# Substitutions in a nanobody against microsporidian LSm1

The target is the U6 snRNA-associated Sm-like protein LSm1 from Microsporidia.

Target sequence: MASGDFDDTRDYEKYLEQEVVVMLRDGRYLYGVMKSFDQFNSVTLDGVIERIFHDTRYAERRHELFIIRGENITMIGLSPPDVEEGLEQADFWALKNEILGL

Starting nanobody: EVQLVESGGGVVQPGGSLRLSCAASGFTLSEYAMYWYRQAAGIERELIASILLFDITYYVDSVKGRFTISRDNSENTMYLQMNSLRAEDTGLYYCARPRDNYGVSPDPSPEDLAYWGQGTLVTVSS

Structure prediction before any mutation:
């Protein structure tokens, strides 16, 4: 690891072609296979599940591709898209609007 | 305040061309994914073209090869060049922007798009 003063794209090489979870700054979770990243830590995910959580509920929807600006990634790690038992699935837009206070 | 203003619509014969513009204010257009939708009478809006981060572009099959989405950062304006127009291209054309720029999809639902222009009418008829 470089001297720790900057985020380096070499840290993301272990995620290529792996199932990952990416947490965005707005609290959304994206599960998918990382296909690429760049020197600014922007990433491309394939076969994506976008998931949001509120209380004991979750909601999800799918995308074939998602491109994420590196500056908006809070956390990334290896993870399959499994959902914790005990959570109740809700409608995506209903839950999102509740979270947004709409 | 975020505003989007479409222009360039009009009446054109089949096989003709039009160039639509989407002038943006209140934000830097190049920092966001941007989208063109169209709406025929009595039908829900449909996505037709996307310009994503790094100017990666996507098109629905019905316009692929005929339409070109682009943007000019110095003018803060997005464009849709429409060639080989057909009667089925008739409709109200909207540009749209997501609420945020955190992550982008080439095929968002209309509910993902927080800001819309007023639309510009394209009529393809002989």
């Amino acid at each position: 690891m470089a001297s720790g003063d900057f985020d380096d794209t070499r840290d993301y090489e272990k995620y290529l072609e792996q199932e990952v979870v990416v947490m965005l700054r707005d609290g959304r979770y994206l599960y998918g296979v990382m296909k690429s990243f760049d020197q600014f830590n922007s990433v491309t995910l394939d076969g994506v599940i976008e998931r949001i959580f509120h209380d004991t509920r979750y909601a999800e929807r799918r995308h074939e591709l998602f491109i994420i600006r590196g500056e908006n990634i809070t956390m990334i790690g290896l993870s399959p898209p499994d959902v914790e038992e005990g959570l109740e699935q809700a409608d995506f837009w209903a839950l999102k609007n509740e979270i947004l206070g709409l | 305040e975020v505003q989007l203003v479409e222009s360039g619509g009009g009446v054109v014969q089949p096989g003709g061309s039009l160039r639509l513009s989407c002038a943006a204010s209140g934000f830097t257009l190049s920092e966001y994914a941007m989208y063109w939708y169209r709406q025929a009478a009595g039908i829900e809006r449909e996505l037709i073209a996307s310009i994503l981060l790094f100017d990666i572009t996507y098109y629905v099959d019905s316009v692929k090869g005929r339409f070109t989405i682009s943007r000019d950062n110095s003018e803060n304006t997005m464009y849709l060049q429409m060639n080989s127009l057909r009667a089925e291209d008739t409709g109200l054309y909207y540009c749209a922007r997501p609420r945020d720029n955190y992550g982008v999809s080439p095929d968002p639902s209309p509910e993902d798009l927080a800001y819309w222009g007023q639309g510009t009418l394209v009529t393809v008829s002989s």

The structures and binding effects described here, however plausible, are all computed rather than measured.

1. D100Y+E111L is evaluated against the starting nanobody, the initial parent, and the predicted effect on binding is strongly unfavorable. In the parent, binder D100 forms a salt bridge with target R28, despite lying near target D26, and binder E111 rests against target W93. The mutant removes both CDR3 carboxylates and cannot be placed reliably on the target, so neither substitution can be singled out.

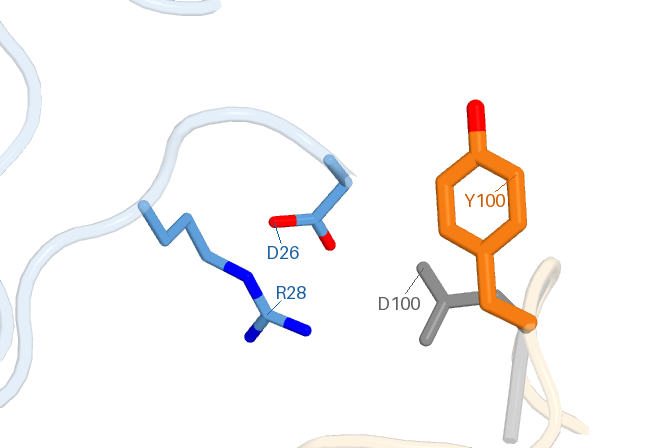
D100Y beside target D26 and R28, with the old side chain gray, the new one orange and target residues blue. The close-ups each come from a single predicted structure, whose polar contacts are dashed; the text follows the consensus of the predictions, so the two can differ.

2. Y102G+G103A appears beneficial to predicted binding, and this mutant becomes the parent. Binder position 102 gives up its packing against target R25, D26 and N72 but keeps its backbone hydrogen bond with R69. Where binder G103 only grazed the surface, alanine sets a methyl group against target L24, F66 and I68, a plausible hydrophobic gain. Binder E31 and N101 gain backbone hydrogen bonds to target R69, while the D100 salt bridge and the bond from N101 to target N72 disappear.

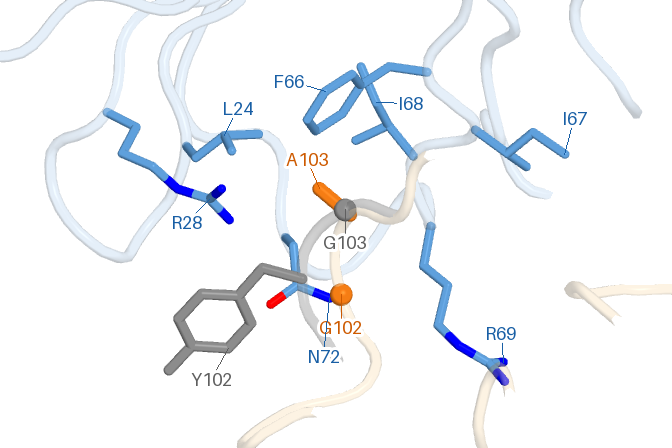
Y102G+G103A among target L24, F66, I68, R69 and N72.

3. Carrying G102R+E111G, the binder is predicted to underperform the parent. Binder G102 pairs with the backbone of target R69, and binder E111 lies against target W93. Arginine may crowd the former site while glycine strips packing from the latter, but no dependable complex is available to confirm either idea.

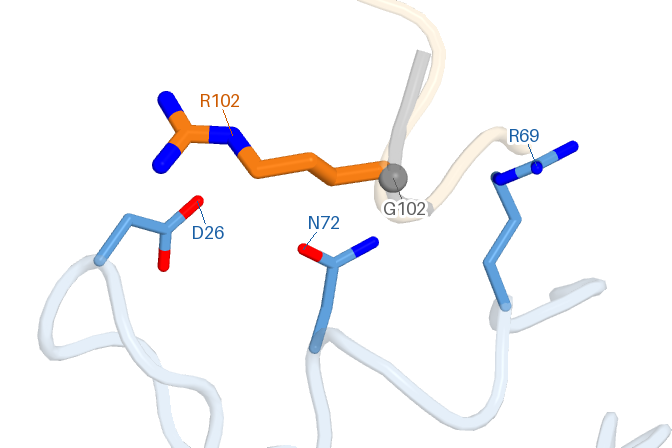
G102R near target D26, R69 and N72.

4. The L53I+A103D change seems to hurt predicted binding badly. In the parent, CDR2 residue L53 contacts target I67 and R69, and binder A103 sits against target L24, F66 and I68. The mutant's placement is uncertain. Burying a carboxylate in that nonpolar patch is a likely cost, although L53I may contribute.

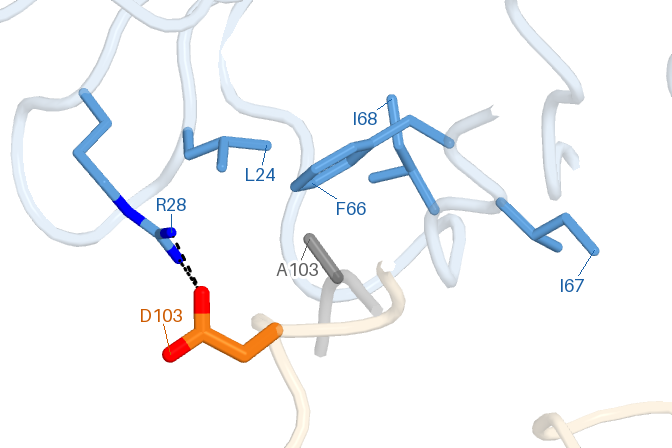
A103D with target L24, R28, F66, I67 and I68.

5. For L53K+Y58F, the computed call is strongly unfavorable. Lysine puts a positive charge where binder L53 meets the target's nonpolar I67 and positive R69. Binder Y58, which leans on target L65, loses only its hydroxyl. Chemistry points toward the lysine, but the mutant has no trustworthy binding geometry to check.

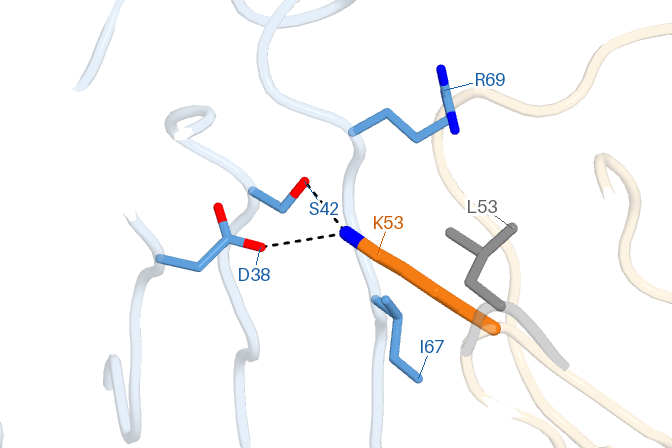
L53K near target D38, S42, I67 and R69.

6. Y58W+G102D appears detrimental to modelled binding. Binder W58 loses the tyrosine's contact with target L65 and merely brushes E64. Binder D102 retains the backbone pairing with target R69 and adds packing and a hydrogen bond with N72. However, target R69 loses its hydrogen bonds from binder E31 and N101 and its packing with L53, and the losses apparently outweigh the gains.

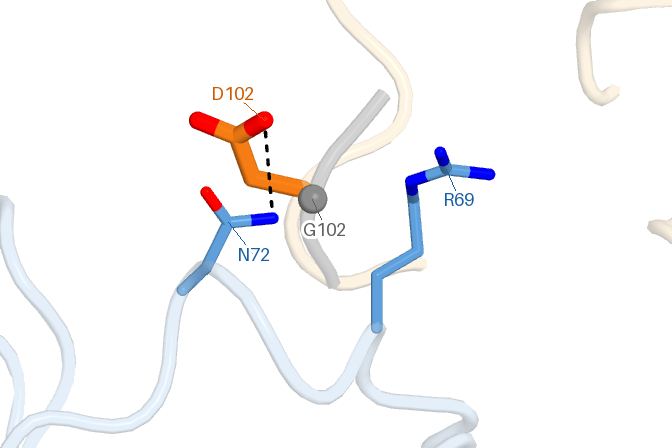
G102D beside target R69 and N72.

7. With N101Q+E111I, the binder is expected to fall far short of the parent. Binder N101 both touches target R69 and makes a backbone hydrogen bond to it, while binder E111 contacts target W93. A longer amide and a branched hydrocarbon may fit these sites poorly, though the mutant's own contacts remain unresolved.

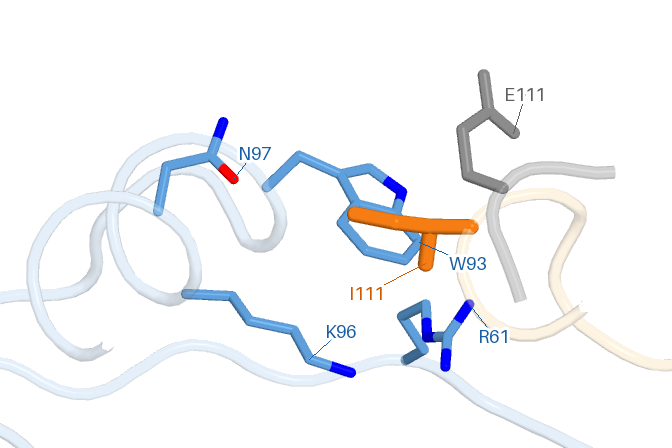
E111I laid onto the parent's pose, near target R61, W93, K96 and N97.

8. The E31Q+N101R change is predicted to hurt. Both original binder residues make backbone hydrogen bonds to target R69. Removing an acid and adding an arginine nearby could repel that positive residue, but this is an inference without a reliable mutant structure.

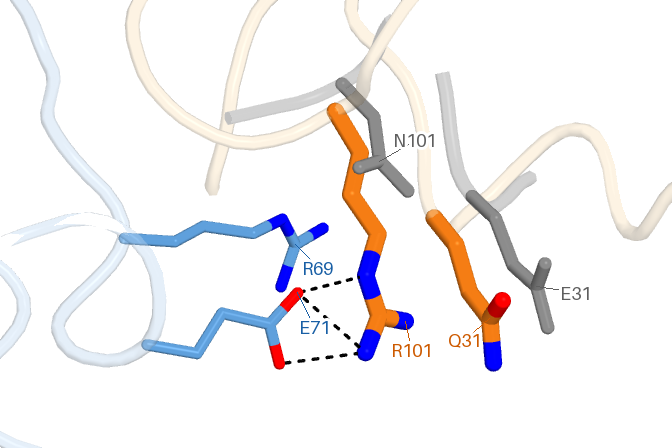
E31Q+N101R near target R69 and E71.

9. S105Y+L113M receives a favorable prediction and is carried forward. Binder S105 touches target F66; tyrosine keeps that contact, lies against H63 and reaches R61 with a hydrogen bond. Binder D112 also gains a salt bridge with target K96. Binder position 113 has no persistent target contact before or after, so the tyrosine is the more evident explanation, though it is not tested alone.

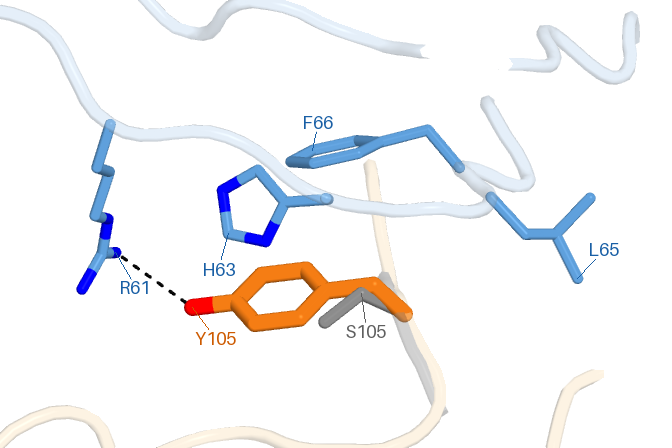
S105Y with target R61, H63, L65 and F66.

10. L52I+F54Y appears detrimental to computed binding. Both CDR2 positions stay against target I67, and binder Y54 adds a hydrogen bond to target D38. These contacts do not explain the decline, and they show that an extra hydrogen bond does not guarantee a gain.

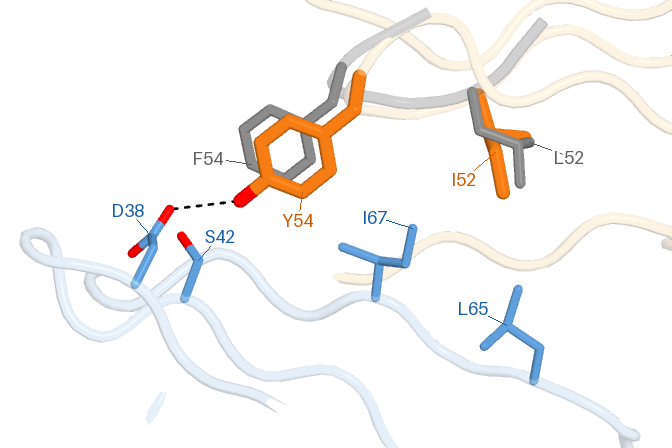
L52I+F54Y with target D38, S42, L65 and I67.

11. The binder carrying E31D+P106A is predicted to underperform the parent. Binder D31 keeps the backbone hydrogen bond to target R69. Binder A106 trades proline's packing on target L65 for a backbone hydrogen bond with it. Binder Y58 also leaves L65, and D112 loses its salt bridge with target K96, so the new bond may be too little compensation.

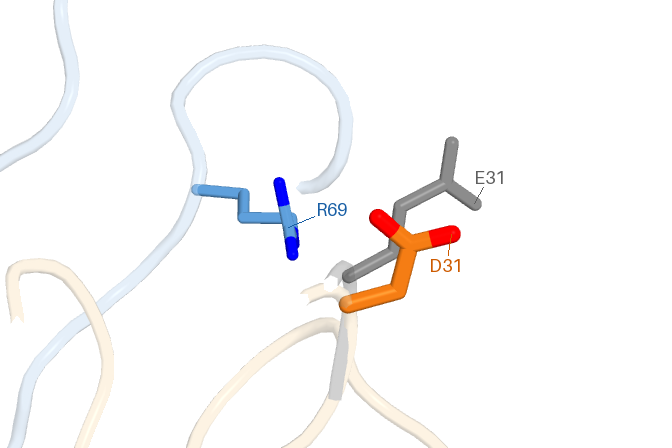
E31D beside target R69.

12. The L53P+G102Y+Y105S change seems to hurt greatly in the model. Binder P53 loses the leucine's contacts with target I67 and R69. The restored Y102 touches target D26 and N72, while the restored S105 gives up target R61 and H63. Also lost are binder F54 against target I67, the N101 bond to target R69 and the D112 bridge to target K96. Proline may distort CDR2, but the reversions could share the blame.

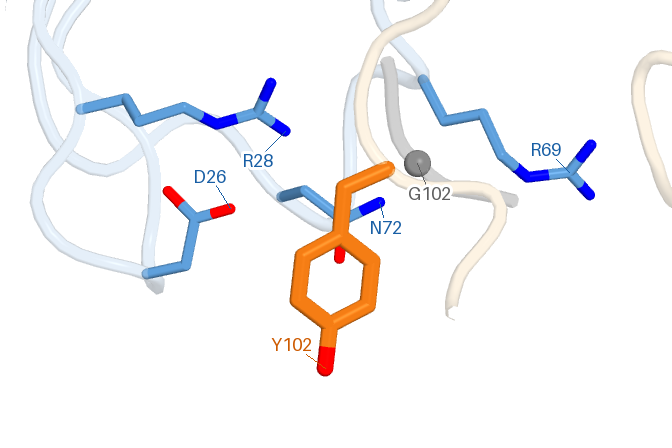
G102Y near target D26, R28, R69 and N72.

13. For R99P+Y105S+P106V, the predicted call is strongly favorable, and the mutant becomes the parent. Unlike proline, valine has a backbone NH to donate, and binder V106 pairs with the backbone of target L65 while packing against E64 and L65. Alanine in mutant 11 made the bond without the packing, which suggests that both matter. Binder S105 now hydrogen bonds to target H63 and touches H63 and F66. Binder P99 makes no lasting contact but may stiffen CDR3. Elsewhere, binder G102 gains a backbone bond to target N72, A103 regains target L24, and Y58 shifts from target L65 to E64. Binder E31 and F54 release target R69 and I67, respectively.

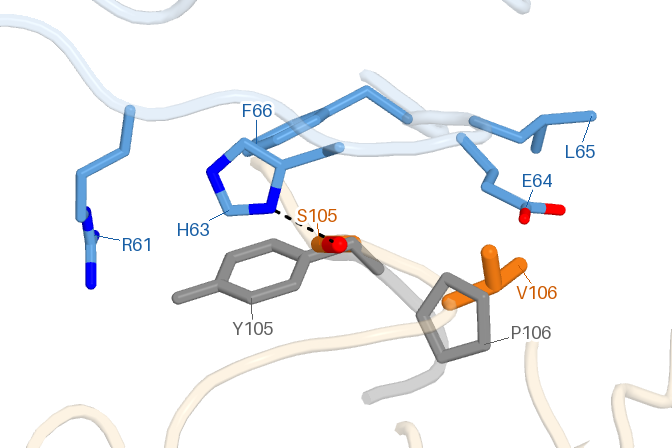
Y105S+P106V along target R61, H63, E64, L65 and F66.

14. L53Y+G102S appears detrimental to predicted binding. Binder Y53 adds contact with target I67, and binder S102 keeps its backbone bonds while touching target N72. Binder A103, however, loses target L24. The larger side chains may nudge CDR3 out of position, although the contacts offer only a weak explanation.

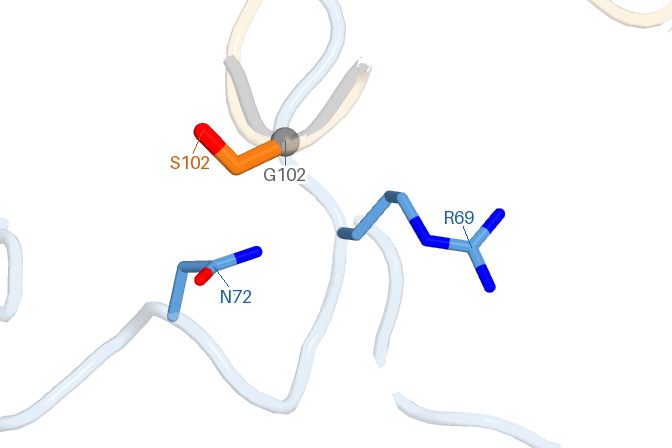
G102S beside target R69 and N72.

15. Carrying L29F+P98L, the binder is predicted to outperform the parent, and both substitutions are kept. Neither position 29 in CDR1 nor position 98 in CDR3 touches the target consistently, before or after. Contacts therefore do not explain the gain, which may come from better internal support for the loops.

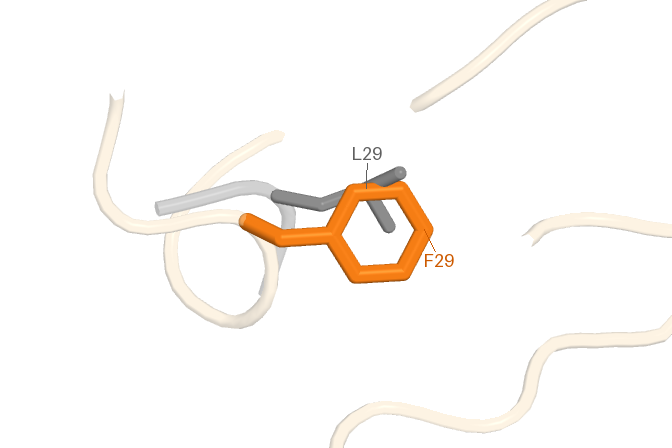
L29F, with no target residue close enough to be drawn.

16. The F54L+D107K change seems to hurt predicted binding severely. Binder D107 lies against target H63 and E64 and hydrogen bonds to the E64 backbone, despite their like charges. Lysine makes a salt bridge with E64 but loses that bond and the H63 contact. Binder Y58 and V106 also come away from target E64, and binder D100 approaches the like-charged target D26. Binder position 54 has no stable contact in either form, so disruption around E64 is the likelier cause.

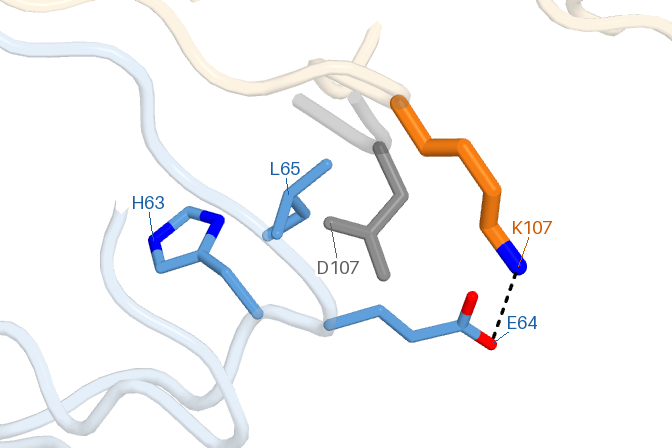
D107K with target H63, E64 and L65.

The best design is mutant 15, which carries L29F+P98L+R99P+Y102G+G103A+P106V+L113M. Its interface is modelled with confidence, and it is predicted to bind far better than the starting nanobody.

Final sequence: EVQLVESGGGVVQPGGSLRLSCAASGFTFSEYAMYWYRQAAGIERELIASILLFDITYYVDSVKGRFTISRDNSENTMYLQMNSLRAEDTGLYYCARLPDNGAVSVDPSPEDMAYWGQGTLVTVSS

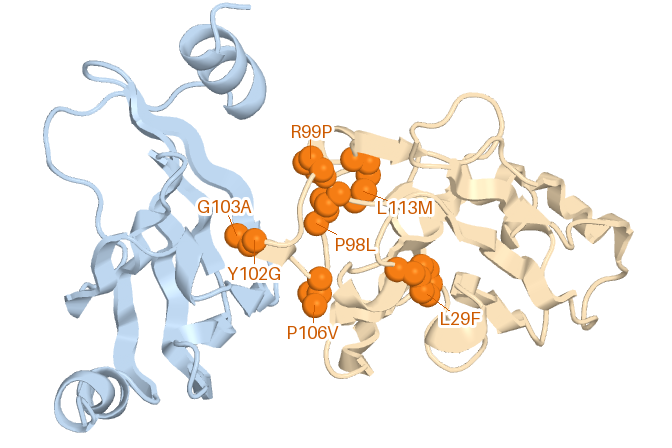
The whole final complex, with the target pale blue, the binder pale orange and side chains that differ from the start as orange spheres.

The predictions favor a CDR3 that runs along the target segment from H63 to R69, with binder G102, V104 and V106 pairing backbone to backbone with target R69, I67 and L65. Along this stretch they favor glycine at 102, a small nonpolar side chain at 103 against target F66 and I68, and a residue at 106 that supplies both an NH and packing. Binder S105 and D107 add hydrogen bonds to target H63 and the E64 backbone. Further along, binder S109 and acidic D112 engage target R61, while E111 and D112 rest on target W93. In CDR2, aliphatic L52 and I56 cover target I67, and aromatic Y58 meets target E64.

The predictions disfavor mutants with larger residues at binder position 102 or 101, a charge at 103, lysine at 107, or replacements of L53 or E111. Because every substitution is tested alongside others, these are leads rather than isolated effects. Overall, the models favor preserving backbone pairing and its surrounding packing over adding a hydrogen bond or salt bridge at their expense.